The target was uL23, a protein of the large ribosomal subunit, from the Terrabacteria group. Its site combined helix, strand and loop residues from near the N-terminus, a glutamate-rich middle stretch and the C-terminal tail of the sequence shown.

Target sequence: MASAYDIVLKPIITENTMDLAQAKKYTFKVAKDATRTQVKNAVEQAFEVEVAKVNIVNVNGKAKRLGRTAGRTAAYKKAIVTLTENSKTIEFFESL

The binder was an antibody Fv, numbered sequentially along each chain, and it began as: VH: QVQLVQSGAEVKKPGASVKVSCKASGYTFTNHWMHWVRQAPGQGLEWMGRINIYYGIIKYAPRLQDRVTMTRDTSTSTVYMELSSLRSEDTAVYYCARTKNYKYDYWGQGTTVTVSS VL: DVVMTQSPLSLPVTLGQPASISCKSSQSLVNGRGKTLLNWFQQRPGQSPRRLIYENSKRASGVPDRFSGSGSGTDFTLKISRVEAEDVGVYYCMQRLKDLDTFGQGTRLEIK

Modelled complex:
């Protein structure tokens, strides 16, 4: 069975995703082949939380200039994970 | 076999800081959470907080959050707890303990910190 | 915060006799998956705590079967069927349901 850390790769932290976190909605970069069920199980195991639902978003690469050539940023999959009301929370970036 | 080996005893004056280390071995360090729990002389256990080693995500006990800092170094498999602005009531044995799947399964040997004038 | 209240705080017991320690929580410890996130720890004199019971009733590896946990919701009991000399120490209940892990006050078990 794939490790939870092979499914949930890293948190995605922006002003918008931190606002969502106040409503117990957490955004992660996930493996490109991850299913909603795999993400749910991985998040529950890694963070000891209860997941109510998972919304998957496939993010296309963006065009960008690389010197004199055009290129694209890498495509990736993200998941917006909503916890149940009674679940523990996930706190990002409190200390390093 | 899993081991959690903590740094040695410390004697500090009020207002100073202390940094306790907890070196892990015998398992995949990044696959577990590490907790810190302290015990004042003759008293019970007080949870101080936890750190997810893989992501670096931390939860502090609210009573201590302004004075405690937890960090980790994955290259040395070591977790650190630093407590600042020490008071005499911070005199305690400080334990690291790991968890996975809701279970505390291993504890360090404890580090005695004495805060005295 | 979930408050954990143990009784008794001091428990003198004759060798070979049973012991029973109560722990009450201010909130139910059953999660949305039906697991009861109540733990029991033993701390022998001069030692680190060690896990005895997890998920209310499951013995940790290496824990003798004379130790058992039971209870439901908010009321929990640790039982030792026949106390042995090595059982001297302080016993703690602890919850891991909410964001903050919280311990009971501890119960000191002593041999009479």
């Amino acid at each position: 069975m794939a490790s939870a850390y092979d499914i949930v790769l890293k948190p995605i932290i922006t002003e918008n995703t931190m606002d969502l976190a106040q409503a117990k909605k957490y955004t992660f970069k996930v493996a490109k082949d991850a299913t909603r069920t795999q993400v749910k199980n991985a998040v529950e195991q890694a963070f000891e939380v209860e997941v109510a639902k998972v919304n998957i978003v496939n993010v296309n690469g963006k065009a960008k200039r690389l010197g004199r050539t055009a290129g694209r940023t890498a495509a990736y999959k993200k998941a917006i994970v909503t916890l149940t009301e009674n679940s523990k929370t996930i706190e990002f970036f409190e200390s390093l | 076999q899993v081991q959690l080996v903590q740094s040695g005893a410390e004697v500090k004056k009020p207002g100073a800081s202390v940094k306790v280390s907890c070196k892990a071995s015998g398992y995949t360090f990044t696959n577990h959470w590490m907790h810190w729990v302290r015990q004042a002389p003759g008293q019970g256990l007080e949870w101080m907080g936890r750190i997810n080693i893989y992501y670096g995500i931390i939860k502090y006990a609210p009573r201590l959050q302004d004075r405690v800092t937890m960090t980790r170094d994955t290259s040395t498999s070591t977790v650190y707890m630093e407590l600042s602005s020490l008071r005499s009531e911070d005199t305690a044995v400080y334990y690291c303990a790991r968890t996975k799947n809701y279970k505390y399964d291993y504890w360090g040997q404890g580090t005695t910190v004495t805060v005295s004038s | 915060d979930v408050v954990m209240t143990q009784s008794p705080l001091s428990l003198p017991v004759t060798l070979g006799q049973p012991a029973s320690i109560s722990c009450k929580s201010s909130q139910s410890l059953v999660n949305g998956r039906g697991k009861t996130l109540l733990n029991w720890f033993q701390q022998r004199p001069g030692q680190s705590p060690r896990r005895l019971i997890y998920e209310n009733s499951k013995r940790a590896s290496g824990v003798p079967d004379r130790f058992s946990g039971s209870g439901s919701g908010t009321d929990f009991t640790l039982k030792i069927s026949r106390v042995e000399a090595e059982d001297v120490g302080v016993y703690y209940c602890m919850q891991r349901l909410k964001d903050l892990d919280t311990f009971g006050q501890g119960t000191r078990l002593e041999i009479k």

All structures and outcomes here came from computer prediction, and none from experiment. Each trial made one or two swaps in the reference, meaning the best design so far, which was initially the starting antibody.

Trial 1, light-chain Gly32→Met, was predicted to be deleterious. The backbone of this CDR-L1 glycine had hydrogen-bonded to target Glu50. The variant could not be placed reliably on the target, so its contacts were unknown. Glycine allows backbone shapes that other residues resist, and the loop may have depended on that freedom.

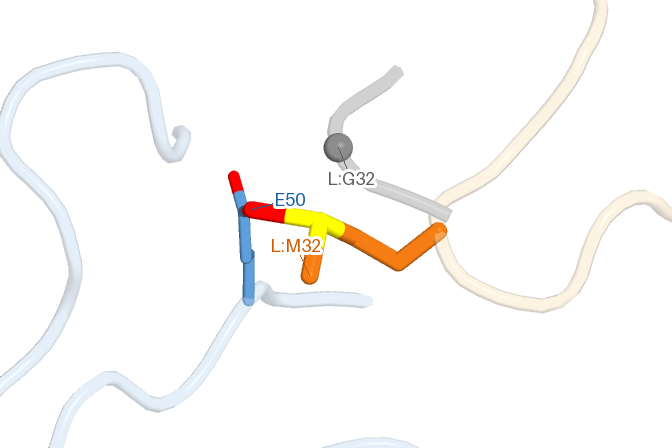
Light-chain Gly32→Met beside target Glu50, with the old side chain in gray, the new one in orange and the target's residues in blue. Throughout, dashed lines are the polar contacts of just the one model drawn; the text goes by what most predictions agree on, which may be fewer bonds.

Trial 2 paired heavy-chain Ile58→Asn with light-chain Asn31→Gly and gave a predicted loss. Ile58, in CDR-H2, had rested against target Ser95, while Asn31, in CDR-L1, only grazed target Glu50. No dependable binding geometry emerged. Either a polar replacement for isoleucine or a looser light-chain loop could have been responsible.

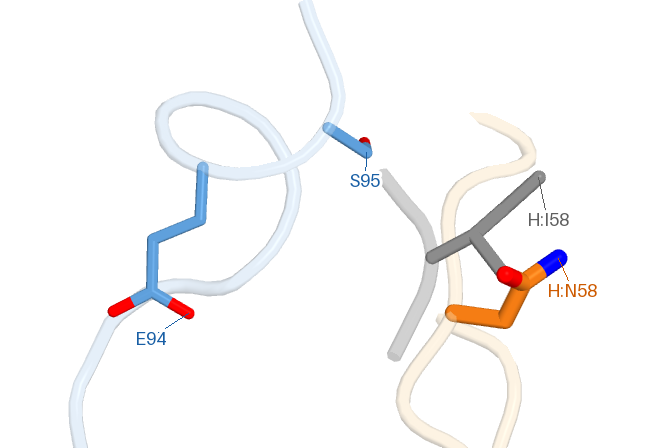
Heavy-chain Ile58→Asn with target Glu94 and Ser95.

In trial 3, heavy-chain Ile57→Tyr and light-chain Arg96→Pro were together predicted to be harmful. Ile57 had nestled against target Phe47, Glu91 and Phe92. Arg96, in CDR-L3, had formed a salt bridge with target Glu48 and used its backbone to hydrogen-bond to target Lys88. The new contacts were uncertain, but proline lacks both a charge and a backbone NH, and tyrosine needs more room than isoleucine.

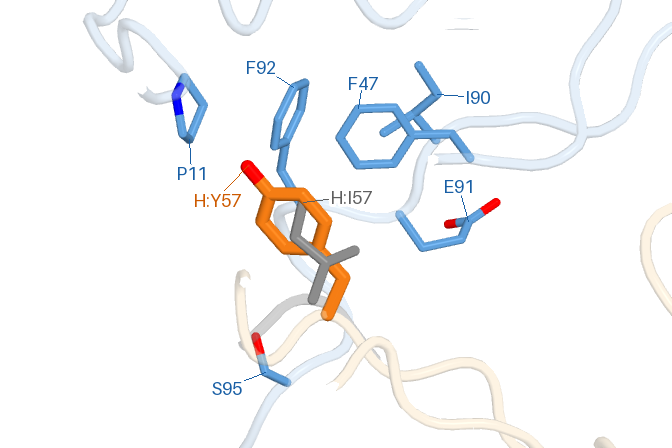
Heavy-chain Ile57→Tyr among target residues including Phe47, Glu91 and Phe92.

Trial 4 combined light-chain Arg33→Asn and Lys98→Asn, for a large predicted loss. Although close to the like-charged target Lys40, Arg33 had made a salt bridge with target Glu44 and a hydrogen bond to the backbone of target Val51. Lys98 merely brushed target Asn86 and Lys88. Losing arginine's reach and charge seemed the likelier cause, but neither swap was isolated and the variant's placement was unresolved.

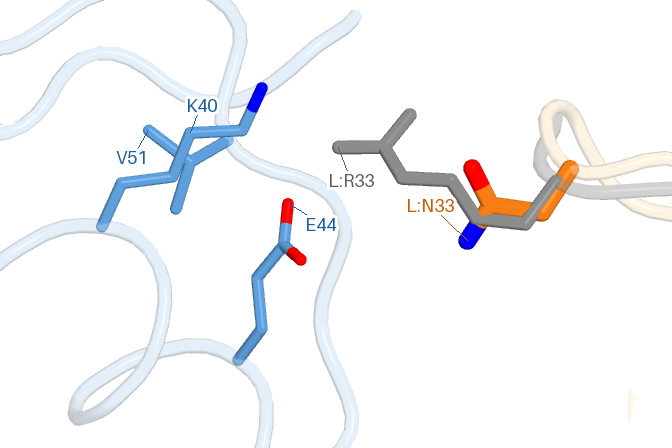
Light-chain Arg33→Asn, overlaid on the reference pose, with target Lys40, Glu44 and Val51.

Heavy-chain Tyr102→Arg, in trial 5, was predicted to be deleterious. This CDR-H3 tyrosine had lain against target Glu48 and hydrogen-bonded to it through its own backbone. A positive residue might seem a natural partner for glutamate, yet arginine yielded no trustworthy complex, suggesting that the ring's packing mattered more.

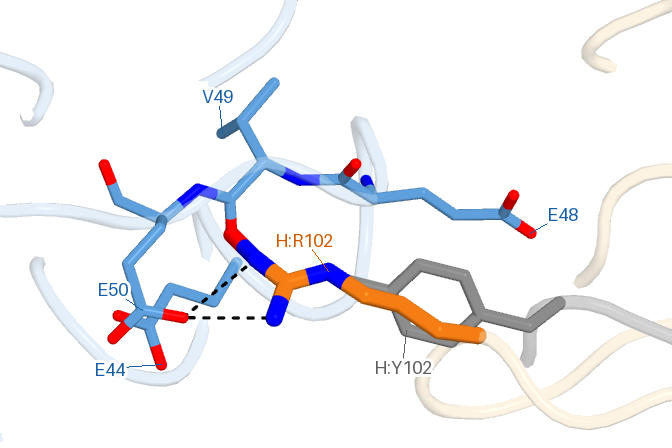
Heavy-chain Tyr102→Arg near target Glu44, Glu48, Val49 and Glu50.

Trial 6 made the heavy-chain swaps Arg50→Lys and Ile58→Val, which were predicted to be strongly harmful. Arg50, in CDR-H2, had sat near the similarly charged target Lys88, and Ile58 against target Ser95. Both swaps shortened a side chain while keeping its character. The old contacts did not explain so large a drop, and new ones could not be assigned.

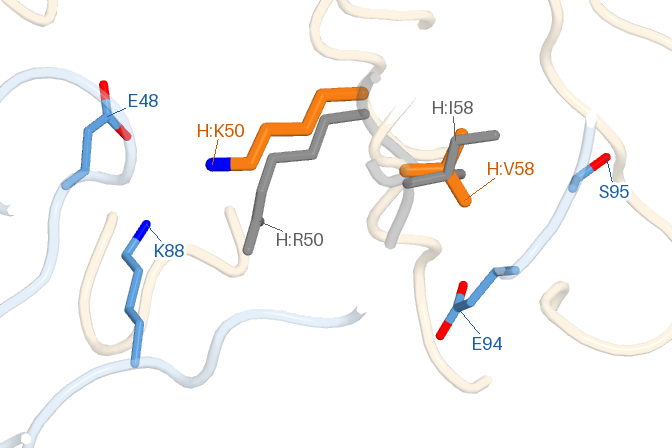
Heavy-chain Arg50→Lys and Ile58→Val, overlaid on the reference pose, with target Glu48, Lys88, Glu94 and Ser95.

Trial 7 tested heavy-chain Tyr102→Lys, and the result was a predicted loss. Like arginine, lysine left the binding geometry in doubt. Together, these single swaps suggested that a flexible cation could not replace the flat aromatic surface against target Glu48.

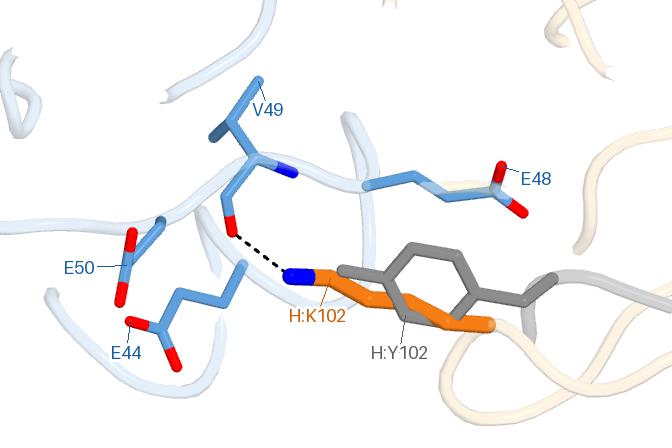
Heavy-chain Tyr102→Lys near target Glu44, Glu48, Val49 and Glu50.

Light-chain Arg96→Met and Lys98→Val, in trial 8, were predicted to be deleterious. They removed two positive charges from CDR-L3, and the complex was poorly defined. Methionine retains much of arginine's length but cannot form the salt bridge with target Glu48, a plausible source of the loss.

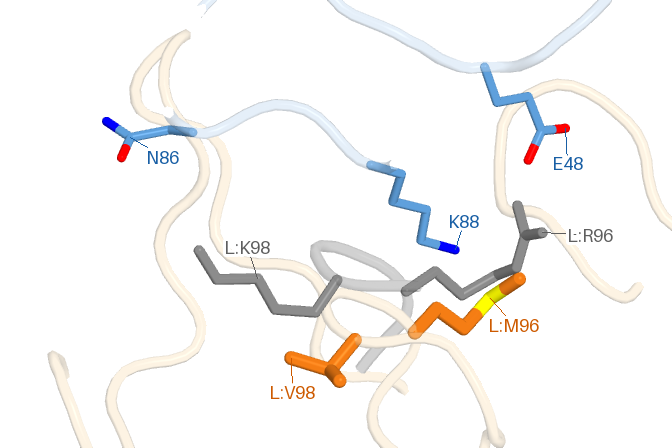
Light-chain Arg96→Met and Lys98→Val with target Glu48, Asn86 and Lys88.

Trial 9 joined light-chain Asn31→Phe and Lys98→Ile, and the predicted loss was large. Both original residues had made only glancing contact, Asn31 with target Glu50 and Lys98 with target Asn86 and Lys88. Hydrophobic replacements may have suited these polar surroundings poorly, although no reliable structure supported that inference.

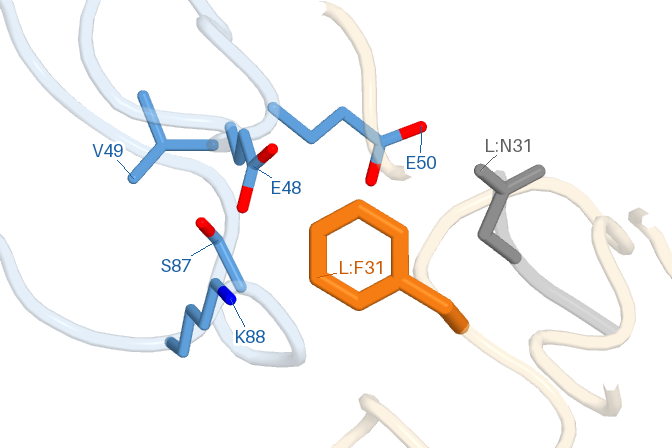
Light-chain Asn31→Phe with target residues including Glu48, Glu50 and Lys88.

In trial 10, heavy-chain Tyr54→Trp with light-chain Arg96→His was predicted to be harmful. Tyr54, in CDR-H2, had leaned on target Tyr5, and where the larger ring would sit remained unclear. Histidine, shorter than arginine and mostly uncharged, would be a poor salt-bridge partner for target Glu48, though either swap could have contributed.

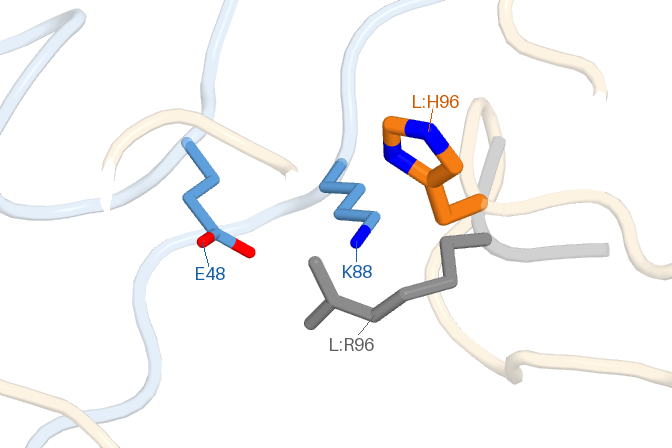
Light-chain Arg96→His with target Glu48 and Lys88.

Trial 11, heavy-chain Ile53→Pro plus light-chain Gly32→Ser, was predicted to be severely deleterious. Ile53 had no consistent target contact, whereas Gly32 supplied the backbone hydrogen bond to target Glu50. The variant found no convincing placement. Both swaps restrict the backbone, so distorted loops were a possible cause.

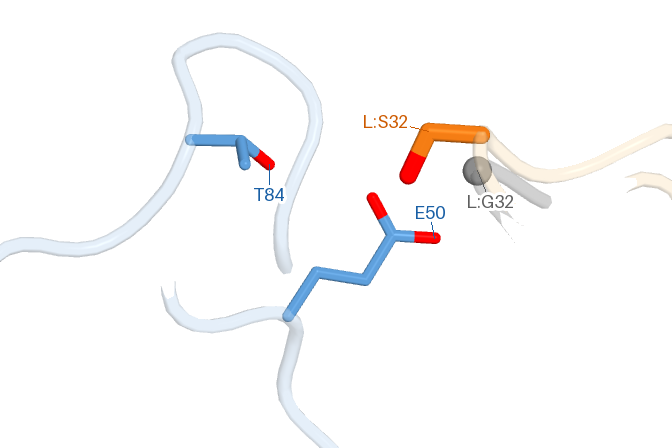
Light-chain Gly32→Ser, overlaid on the reference pose, with target Glu50 and Thr84.

Heavy-chain Tyr54→Ile and Asn101→Tyr brought a large predicted loss in trial 12. The first removed a ring from beside target Tyr5, and the second added one in CDR-H3, where asparagine had skimmed target Gln45 and Glu48. Lost packing or new crowding might have been to blame, but the modelled complex was too uncertain to tell.

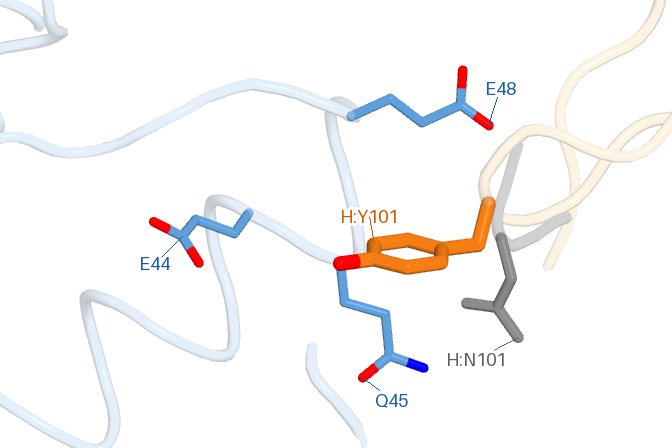
Heavy-chain Asn101→Tyr, overlaid on the reference pose, with target Glu44, Gln45 and Glu48.

Trial 13 combined heavy-chain Asn31→His and Ile57→Leu and was predicted to be beneficial. In CDR-H1, His31 packed against target Tyr5, which asparagine had hardly reached, while Leu57 kept isoleucine's contacts with target Phe47, Glu91 and Phe92. Elsewhere, heavy-chain Arg50 gained a salt bridge with target Glu91 and heavy-chain Tyr55 met target Val8, although light-chain Asp99 lost its packing against target Lys88. Histidine's ring may have offered tyrosine a broader surface, but the credit could not be divided. Both swaps entered the reference.

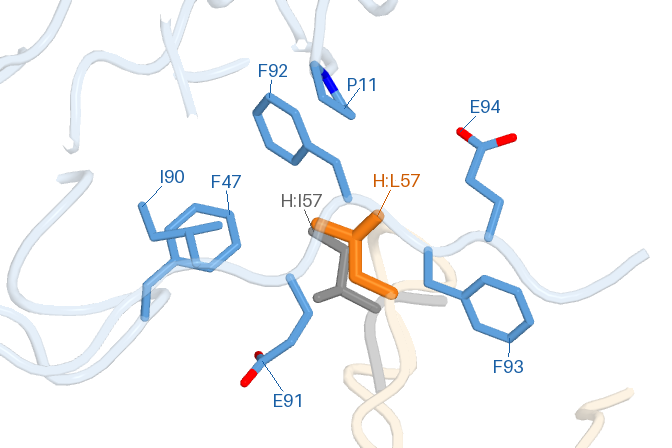
Heavy-chain Ile57→Leu among target residues including Phe47, Glu91 and Phe92.

In trial 14, heavy-chain Asn52→Met and light-chain Arg96→Tyr were predicted to be very harmful. Asn52, in CDR-H2, had hydrogen-bonded to the backbone of target Ala46, and Arg96 had paired with target Glu48. The variant's contacts were indeterminate, but neither new side chain had the chemistry to reproduce its predecessor's bond.

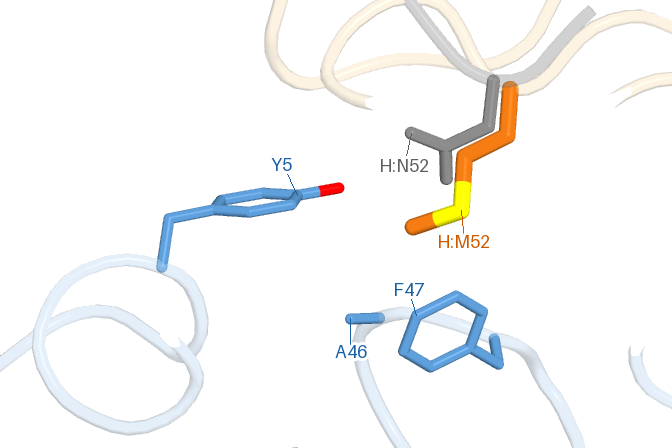
Heavy-chain Asn52→Met with target Tyr5, Ala46 and Phe47.

Trial 15 made only heavy-chain Arg50→Met and produced a large predicted loss. The swap removed a positive charge near target Lys88, but also the salt bridge with target Glu91, and left no credible bound arrangement. A side chain without a polar tip may have been unwelcome between these charged residues.

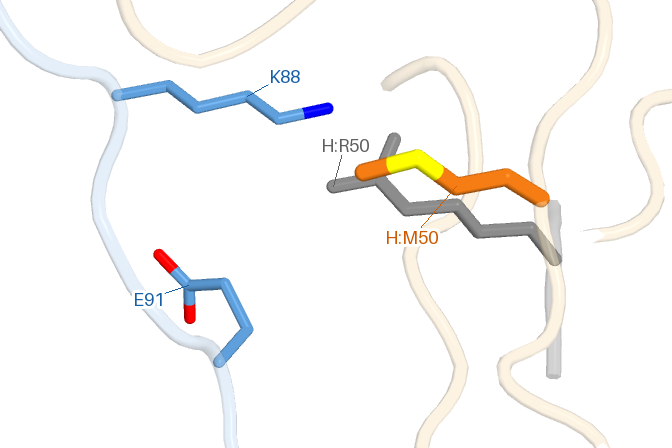
Heavy-chain Arg50→Met with target Lys88 and Glu91.

Heavy-chain Trp33→Ile, in trial 16, gave a large predicted gain. The CDR-H1 tryptophan had touched target Phe47 and hydrogen-bonded to the backbone of target Ala46. Isoleucine gave up that bond and packed against both Phe47 and Glu48 of the target.

Other heavy-chain contacts shifted too. The His31 backbone bonded to target Tyr5, Asn52 met target Phe47, and Arg50 traded its salt bridge for a hydrogen bond to the backbone of target Thr89. Tyr55 lost contact with target Pro11, and Tyr102 lost a hydrogen bond to the backbone of target Glu48. The smaller side chain perhaps let the loops settle more comfortably, outweighing the lost bonds. This variant became the reference.

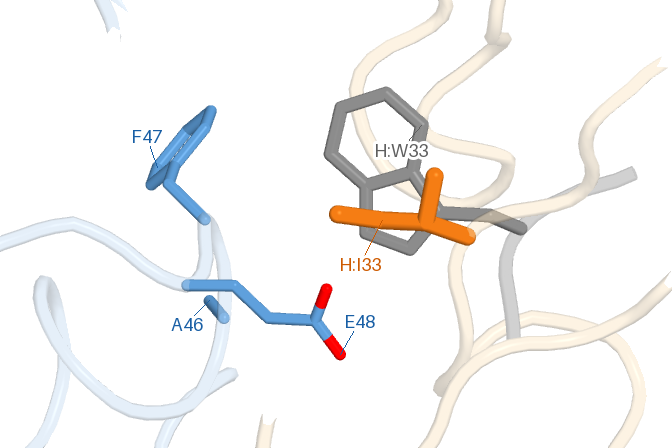
Heavy-chain Trp33→Ile with target Ala46, Phe47 and Glu48.

Trial 17 paired heavy-chain Arg50→Tyr with Gly56→Asn and was predicted to be helpful. Tyr50 only grazed target Thr89 and Glu91, giving up arginine's hydrogen bond but removing the like charge near target Lys88 while keeping a polar tip. Asn56 retained glycine's backbone-to-backbone bond with target Ser95, and added packing and a side-chain hydrogen bond to that residue's backbone.

Heavy-chain Ile58 also gained contact with target Phe93, while heavy-chain Asn52 and Leu57 left target Phe47. A backbone hydrogen bond to target Lys88 was lost by light-chain Arg96 and gained by light-chain Asp99. Reduced repulsion, closer engagement of the tail, or both could have explained the gain. The two swaps were carried into the reference.

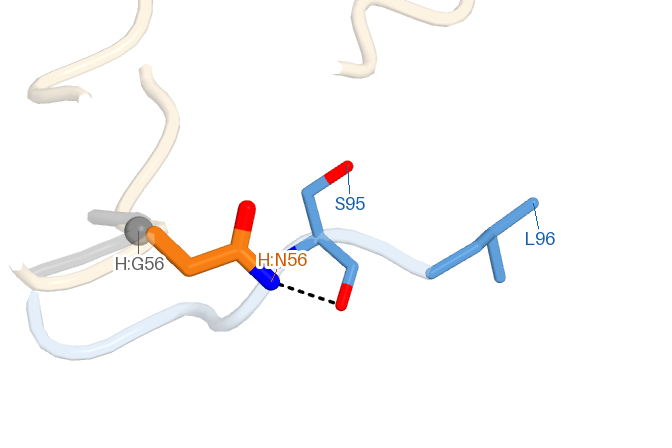
Heavy-chain Gly56→Asn with target Ser95 and Leu96.

In trial 18, heavy-chain Tyr55→Glu and Tyr102→His were predicted to be strongly deleterious. Tyr55 had contacted target Tyr5, Val8, Lys10 and Phe47 and hydrogen-bonded to the Val8 backbone. Tyr102 by then lay against target Glu48 and Val49 and bonded to the backbones of target Glu44 and Val49. The variant could not be positioned with confidence, plausibly because neither replacement matched tyrosine's broad ring and far-reaching hydroxyl. The reference stayed unchanged.

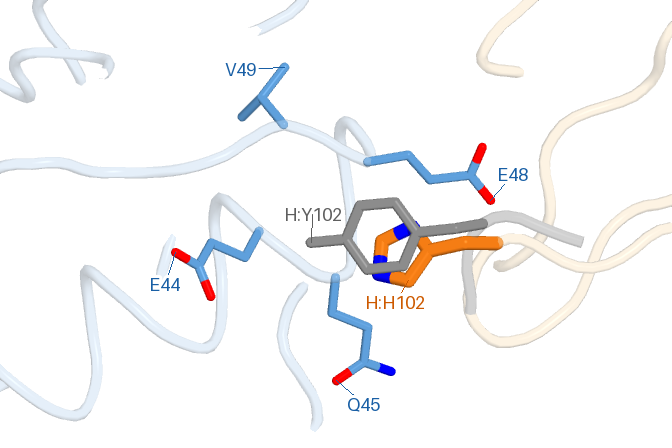
Heavy-chain Tyr102→His, overlaid on the reference pose, with target Glu44, Gln45, Glu48 and Val49.

The best design overall was that of trial 17, carrying heavy-chain Asn31→His, Trp33→Ile, Arg50→Tyr, Gly56→Asn and Ile57→Leu. It represented a large predicted gain over the start, and its interface was modelled with confidence.

Final sequence: VH: QVQLVQSGAEVKKPGASVKVSCKASGYTFTHHIMHWVRQAPGQGLEWMGYINIYYNLIKYAPRLQDRVTMTRDTSTSTVYMELSSLRSEDTAVYYCARTKNYKYDYWGQGTTVTVSS VL: DVVMTQSPLSLPVTLGQPASISCKSSQSLVNGRGKTLLNWFQQRPGQSPRRLIYENSKRASGVPDRFSGSGSGTDFTLKISRVEAEDVGVYYCMQRLKDLDTFGQGTRLEIK

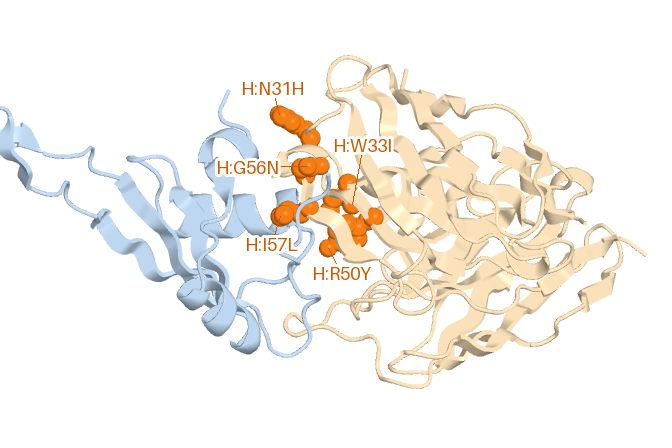
The whole final complex, with the target in pale blue, the binder in pale orange and side chains that differed from the start as orange spheres.

Against this target, the predictions favored a heavy chain built for packing: rings at positions 31, 54 and 55 around target Tyr5, and tyrosine at 102 against target Glu48 and Val49. The clearest preference was for a compact hydrophobic isoleucine over tryptophan at heavy-chain 33, beside target Phe47. Along the target's tail, they favored heavy-chain Tyr50, Asn56 and Leu57, each tested only in a pair, alongside the retained Ile58 and a salt bridge from Lys59 to target Glu91.

In the light chain, they favored arginines at 33 and 96 facing target Glu44, Glu48 and Glu50, and glycine at 32, with Asp99 and Asp101 providing polar partners for target Lys88 and Thr89. They disfavored cations at heavy-chain 102 and methionine at heavy-chain 50 or light-chain 32. On the weaker evidence of paired swaps, they also disfavored removing those light-chain arginines, introducing prolines into the loops, and making the polar rim hydrophobic.